Designing a minibinder against molybdenum cofactor guanylyltransferase

The target is molybdenum cofactor guanylyltransferase from Hahella sp. CCB-MM4.

Target sequence: MKGLILAGGEGSRAGGRDKGLLKWRGIPLASHIAEAMGATCQDILISCNRHLDEYSAITPHCFQDIDTSIKGPLAGLFTAWHYFPDSWFLISACDTPMLTMEYSRRMCSSLPKGNAQVAWDGERRQYLHCLLRPESYPVLKEYLENGGKNVRGWLELLEPELVDFSDCPQLFTNINTLQQLDELDQA

Starting binder: QRLRIERFQSIAENTHLLVFRSASGKRYRFRLELLPGLRFRLVDGPKKYDFDSFRDVREFVNRNFQ

Predicted complex (target, then binder):
Amino acid sequence: MKGLILAGGEGSRAGGRDKGLLKWRGIPLASHIAEAMGATCQDILISCNRHLDEYSAITPHCFQDIDTSIKGPLAGLFTAWHYFPDSWFLISACDTPMLTMEYSRRMCSSLPKGNAQVAWDGERRQYLHCLLRPESYPVLKEYLENGGKNVRGWLELLEPELVDFSDCPQLFTNINTLQQLDELDQA
Amino acid sequence: QRLRIERFQSIAENTHLLVFRSASGKRYRFRLELLPGLRFRLVDGPKKYDFDSFRDVREFVNRNFQ
Repeated sequence: MKGLILAGGEGSRAGGRDKGLLKWRGIPLASHIAEAMGATCQDILISCNRHLDEYSAITPHCFQDIDTSIKGPLAGLFTAWHYFPDSWFLISACDTPMLTMEYSRRMCSSLPKGNAQVAWDGERRQYLHCLLRPESYPVLKEYLENGGKNVRGWLELLEPELVDFSDCPQLFTNINTLQQLDELDQA
Repeated sequence: QRLRIERFQSIAENTHLLVFRSASGKRYRFRLELLPGLRFRLVDGPKKYDFDSFRDVREFVNRNFQ
């Protein structure tokens, strides 16, 4: 099983730098996430299209999209499966620095009967926090060939099981929300 | 005796550093080039080998290196 951090999308920018390289408590967001996954995943991969030297300092496995016609997070996932078509992937977005080993422990403690399971925070499905069986790869290829682009749309085709995180929804707090909370505390 | 990918890193457009490590700790260092059609060229010093998939690259390395 491999961990995959999706840091290659245009929506991952903040102030001219990738969100994955922003710091929370002095540590890059991608480093927080890699640590959270490292207890259960043999390798941590980072999908990134810029700042390759900085991401390579976080993990030895970092790569650009192999098909630039694919947009968004599915480009990184397709690239990862193109290299490792038989691998399970534990997925994380690059902007959730509150993630801990509880994410990877719980997601990996019981494998899905089908092709996918998705974290549920008590209110919404976290579509960029999921565990994917390698049999999902042919479904992804067909989805992309048919013009599909949306991560949610693809994952719903897999009929994912839910993994309950309603007792610790703060794991999925993104950096933008944390910054807003810091501003309110300082008011 | 399966070699482990120790490093797989894009270093330039269509070029990757690829390092395999044996169980004994010996390292084998290659350059991997992405060719048109999502094909690959493995570069080992003066030698170059073309493959249709990354799986074939890994199998070649496992077959020919220890």

All structures and binding outcomes here are computed predictions, and none comes from an assay.

Step 1. The binder mutation S10Q makes the modelled interaction much weaker. Ser10, in the first strand, fits against target Leu52, Phe63 and Gln64 and hydrogen bonds to the backbone of Cys62 and Gln64. The variant has no reliable placement, probably because glutamine is too long for this close approach. The starting design remains the parent sequence.

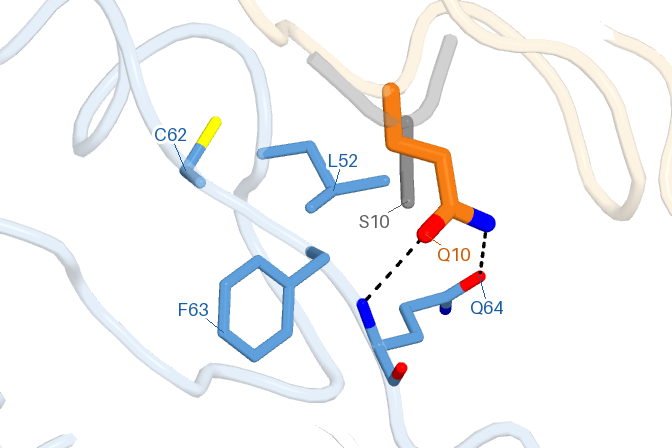
S10Q near target Leu52, Cys62, Phe63 and Gln64, with the old side chain gray, the new one orange and target residues blue. The close-ups each come from a single predicted structure, whose polar contacts are dashed; the description keeps to bonds found in a majority of the models.

Step 2. H16F comes out far behind in the prediction. His16, in the second strand, hydrogen bonds to target Tyr83. Phenylalanine offers a ring but no polar atoms to continue that bond, which may explain why no dependable binding geometry emerges.

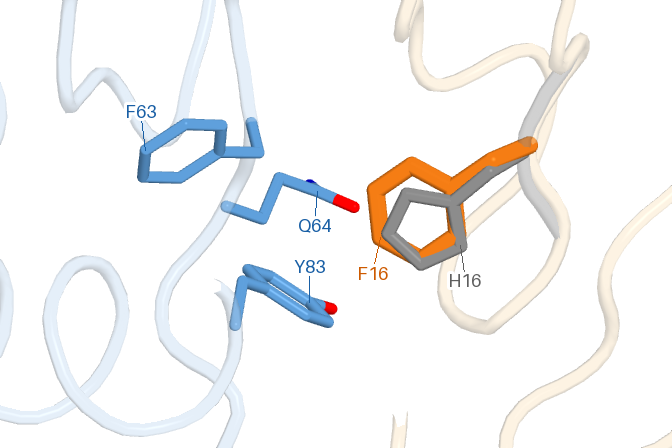
H16F overlaid on the parent pose, with target Phe63, Gln64 and Tyr83.

Step 3. With L34Y, the modelled interaction weakens sharply. Leu34, in the third strand, makes a hydrophobic contact with target Ile66. The variant's position is uncertain, and tyrosine may be too bulky to replace leucine here.

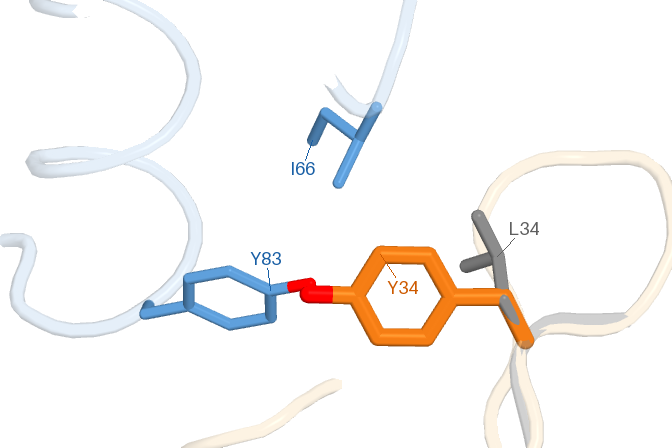
L34Y overlaid on the parent pose, with target Ile66 and Tyr83.

Step 4. E6G also falls far behind in the prediction. Glu6, in the first strand, only grazes target Pro60 and His61, so lost contacts hardly explain why the variant cannot be placed reliably. Glycine's flexibility may loosen the strand that pairs with the target.

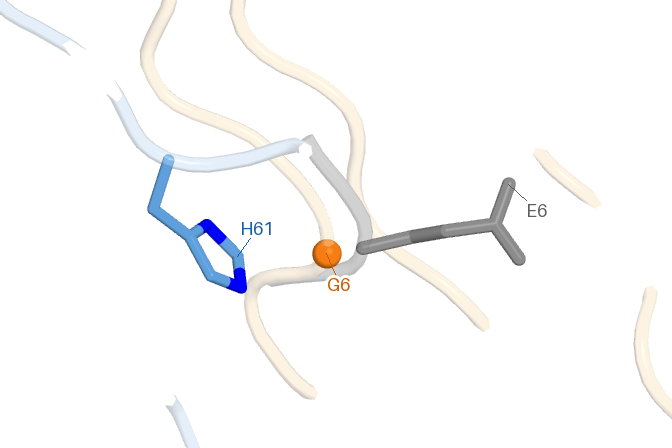
E6G overlaid on the parent pose, with target His61.

Step 5. F40V leaves the modelled interaction about level, and the parent sequence is retained. Phe40, in the fourth strand, rests against target His82 and Tyr83, whereas the shorter valine makes no consistent contact. Binder Leu38 gains a backbone hydrogen bond to His82, perhaps offsetting the loss.

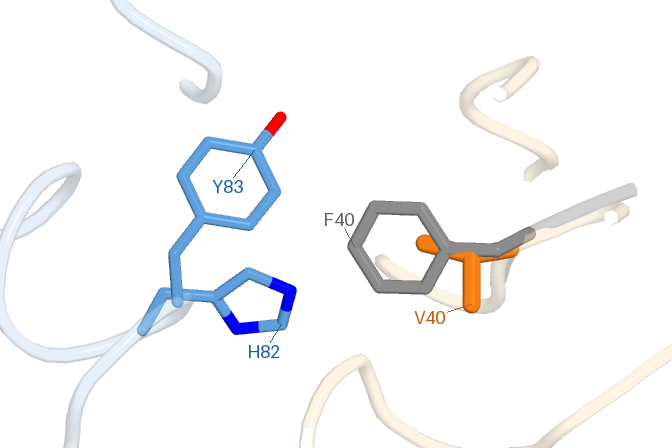
F40V with target His82 and Tyr83.

Step 6. Predicted binding is much weaker with F8N. Phe8 pairs its backbone with target Pro60 and Cys62 and lays its ring against Phe63 and Tyr83. The variant finds no convincing pose, suggesting that a small polar amide is a poor partner for this aromatic patch.

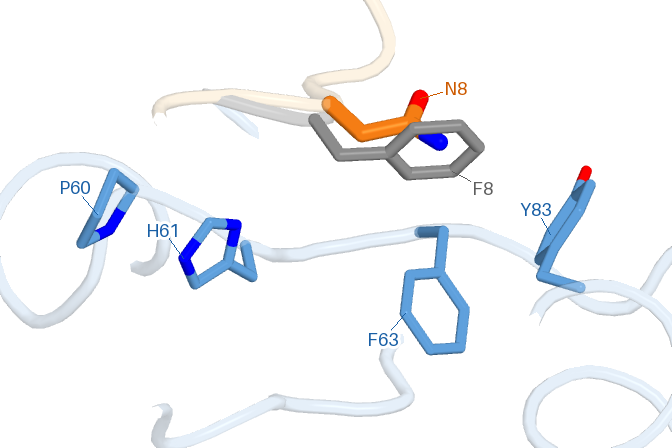
F8N overlaid on the parent pose, with target Pro60, His61, Phe63 and Tyr83.

Step 7. R58I makes little difference to the prediction and is not kept. Arg58, in the binder's helix, only brushes target Tyr83, Phe84 and Pro85, and isoleucine establishes no steady contact. Binder Gln9 loses its hydrogen bond and packing with target Ser56, apparently at little cost.

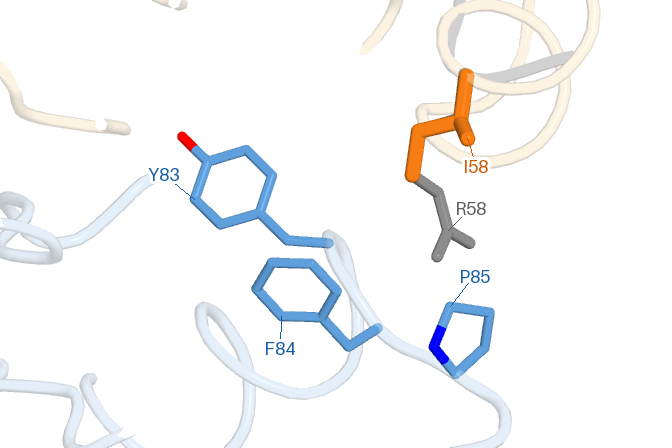
R58I with target Tyr83, Phe84 and Pro85.

Step 8. F54W weakens the modelled interaction greatly. Phe54, also in the helix, nestles against target Tyr83 and Phe84. Tryptophan is still aromatic, but the variant lacks a trustworthy pose, so its larger double ring probably does not fit.

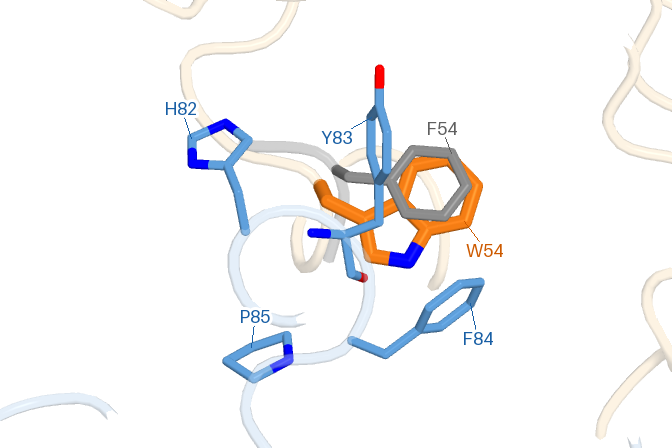
F54W overlaid on the parent pose, with target His82, Tyr83, Phe84 and Pro85.

Step 9. R58D comes out ahead in the prediction, and the variant becomes the parent sequence. Aspartate gives up arginine's glancing contacts and makes no steady ones itself. Binder Leu38 gains the backbone hydrogen bond to target His82, but that bond also appeared with F40V, without benefit. The contacts therefore do not explain the gain. Since isoleucine changed little, the negative charge may matter more than the removal of arginine.

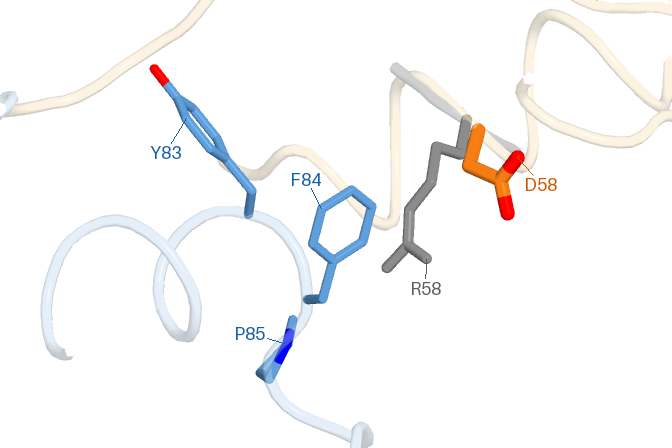
R58D with target Tyr83, Phe84 and Pro85.

Step 10. The modelled interaction gets much weaker with F54H. Where phenylalanine met target Tyr83 and Phe84, histidine instead meets Ile66, Phe78 and His82. Binder Phe8 gains contact with target Phe63, but Gln9 loses its packing against Ser56, and Ser10 against Phe63 and Gln64. Together with F54W, this suggests that position 54 needs both the size and the nonpolar character of phenylalanine.

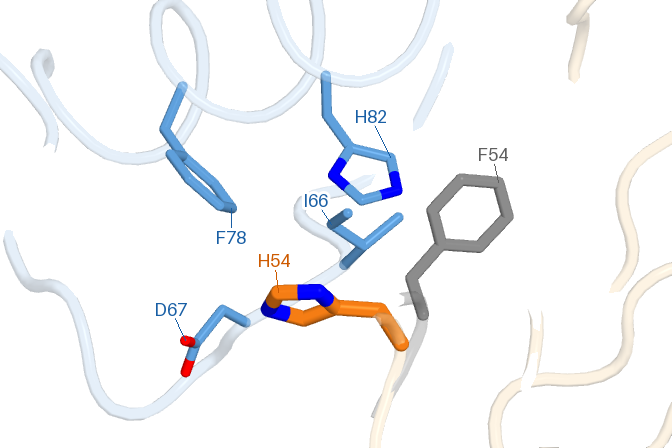
F54H with the parent binder overlaid on the new pose, showing target Ile66, Asp67, Phe78 and His82.

Step 11. F8L strengthens the modelled interaction and is carried forward alongside R58D. In the current parent, Phe8 contacts target Tyr83 and Phe84 but not Phe63. Leucine reaches all three and preserves the backbone bonds to Pro60 and Cys62. Its branched side chain appears to fit among the rings while supplying the hydrophobic surface that asparagine lacks.

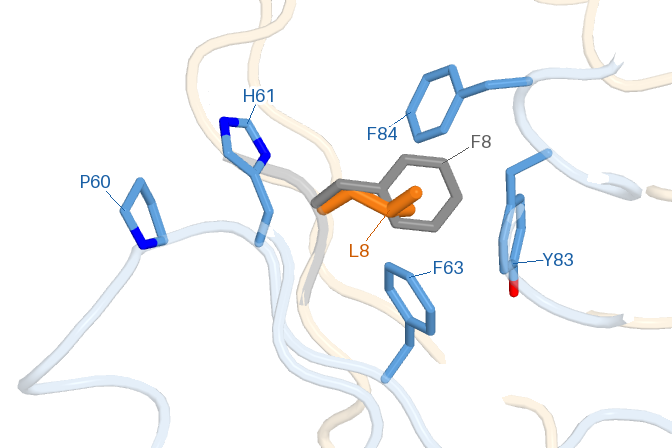
F8L with target Pro60, His61, Phe63, Tyr83 and Phe84.

Step 12. E6R puts the design far behind in the prediction. Unlike the lightly touching glutamate, arginine lies against target Pro60, hydrogen bonds to its backbone and pairs backbones with Cys62. The binder shifts, bringing its Leu3 to target Asp43 and His61. Meanwhile binder Arg7 leaves Pro60, and Leu8 loses both its Pro60 backbone bond and its Phe84 contact. The new contacts seem to come at the expense of a more favorable strand alignment.

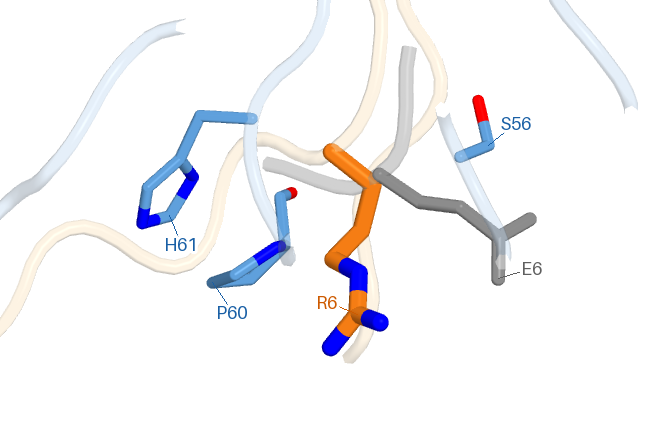
E6R with the parent binder overlaid on the new pose, showing target Ser56, Pro60 and His61.

Step 13. With H16Q the modelled interaction gets stronger, and the mutation joins the parent sequence. Glutamine keeps the hydrogen bond to target Tyr83, which phenylalanine could not make, while giving up histidine's packing against it. Binder Ile5 gains contact with target Phe84 and Leu38 with Asp67, although Phe54 loses Phe84. A flexible amide may hold the bond while letting neighboring residues settle.

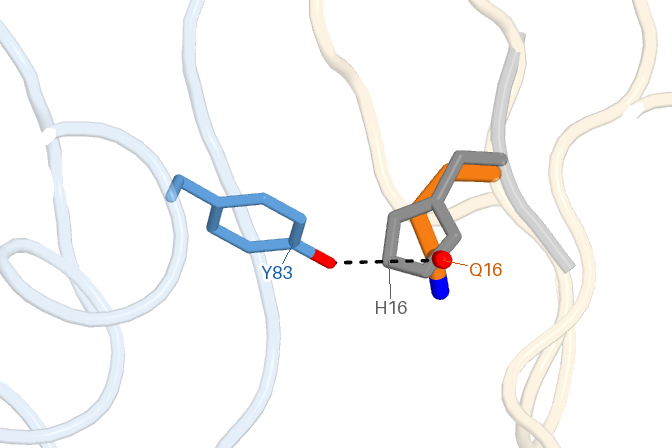
H16Q with target Tyr83.

Step 14. L8M comes out far behind in the prediction. Methionine retains leucine's backbone bonds and its contacts with target Tyr83 and Phe84, but misses Phe63. Binder Gln16 gains packing against Tyr83, while Leu38 loses Asp67. Phenylalanine also missed Phe63 before step 11, so that loss may be only part of the cause. Methionine's flexible, unbranched chain may fill the space less firmly than leucine or phenylalanine.

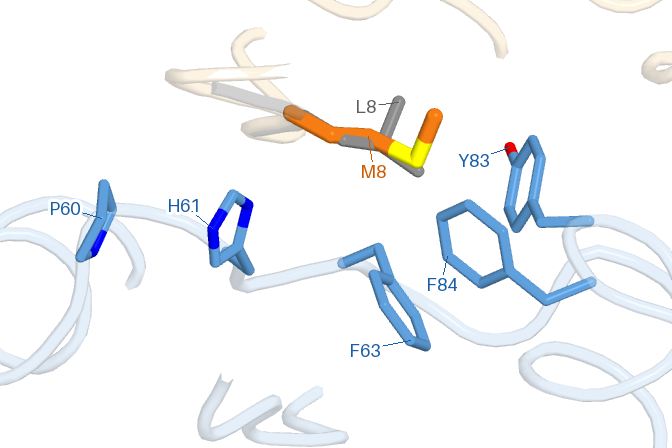
L8M with target Pro60, His61, Phe63, Tyr83 and Phe84.

Step 15. E6D is roughly even with the parent sequence in the prediction and is not adopted. Aspartate skims target Pro60 and His61 as glutamate does, and binder Leu38 loses its contact with target Asp67. Compared with glycine and arginine, this suggests that an acidic side chain suits position 6 at either length.

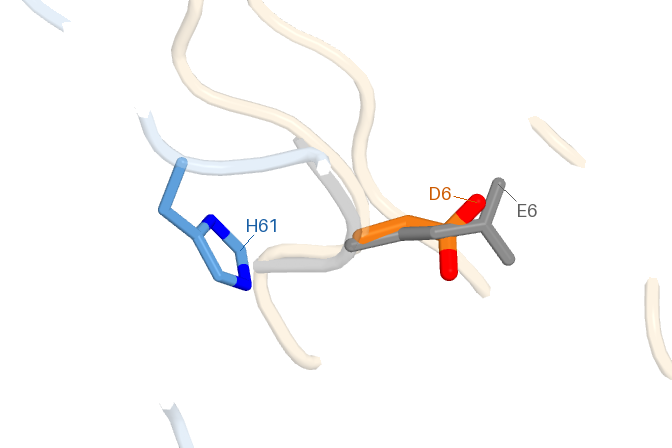
E6D with target His61.

Step 16. E6R, now made in the parent containing Gln16, again makes the modelled interaction much weaker. Glutamate's slight contacts with target Pro60 and His61 give way this time to no reliable pose at all. The repeated result supports the inference that a long, positive side chain disturbs this part of the strand.

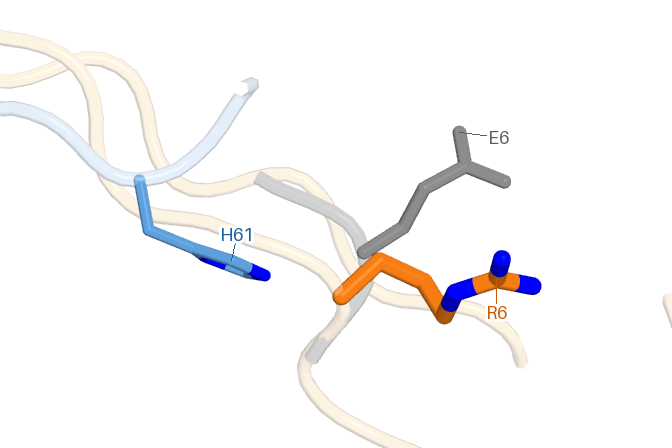
E6R overlaid on the parent pose, with target His61.

The best design carries F8L/H16Q/R58D. It comes out far ahead of the starting binder in the prediction, with a confidently modelled interface.

Final binder: QRLRIERLQSIAENTQLLVFRSASGKRYRFRLELLPGLRFRLVDGPKKYDFDSFRDVDEFVNRNFQ

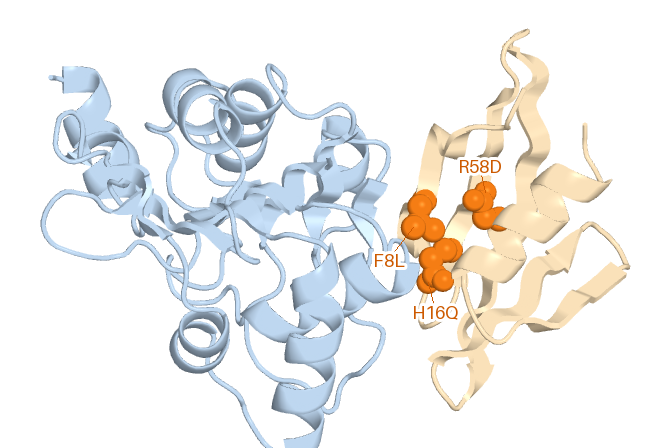
The final complex, with the target pale blue, the binder pale orange and the F8L/H16Q/R58D side chains as orange spheres.

For this target, the predictions favor a binder whose first strand pairs with the backbone of target Pro60 and Cys62 through positions 8 and 10. Position 8 does best with leucine, which reaches target Phe63, Tyr83 and Phe84, and position 10 favors a small serine. Position 16 calls for a hydrogen bonding partner for Tyr83, preferably glutamine. Binder Phe54 against Tyr83 and Leu34 against Ile66 supply closely fitted hydrophobic contacts, while Phe40 can shrink to valine with little predicted effect. Binder Leu38, against target Ile66, Asp67, Phe78 and His82, and Arg55, in a salt bridge with Asp86, also contribute contacts, though neither was varied.

At the margins, the predictions favor an acidic residue at binder position 6 and aspartate at 58. They weigh against glycine or arginine at 6, asparagine or methionine at 8, glutamine at 10, phenylalanine at 16, tyrosine at 34, and tryptophan or histidine at 54.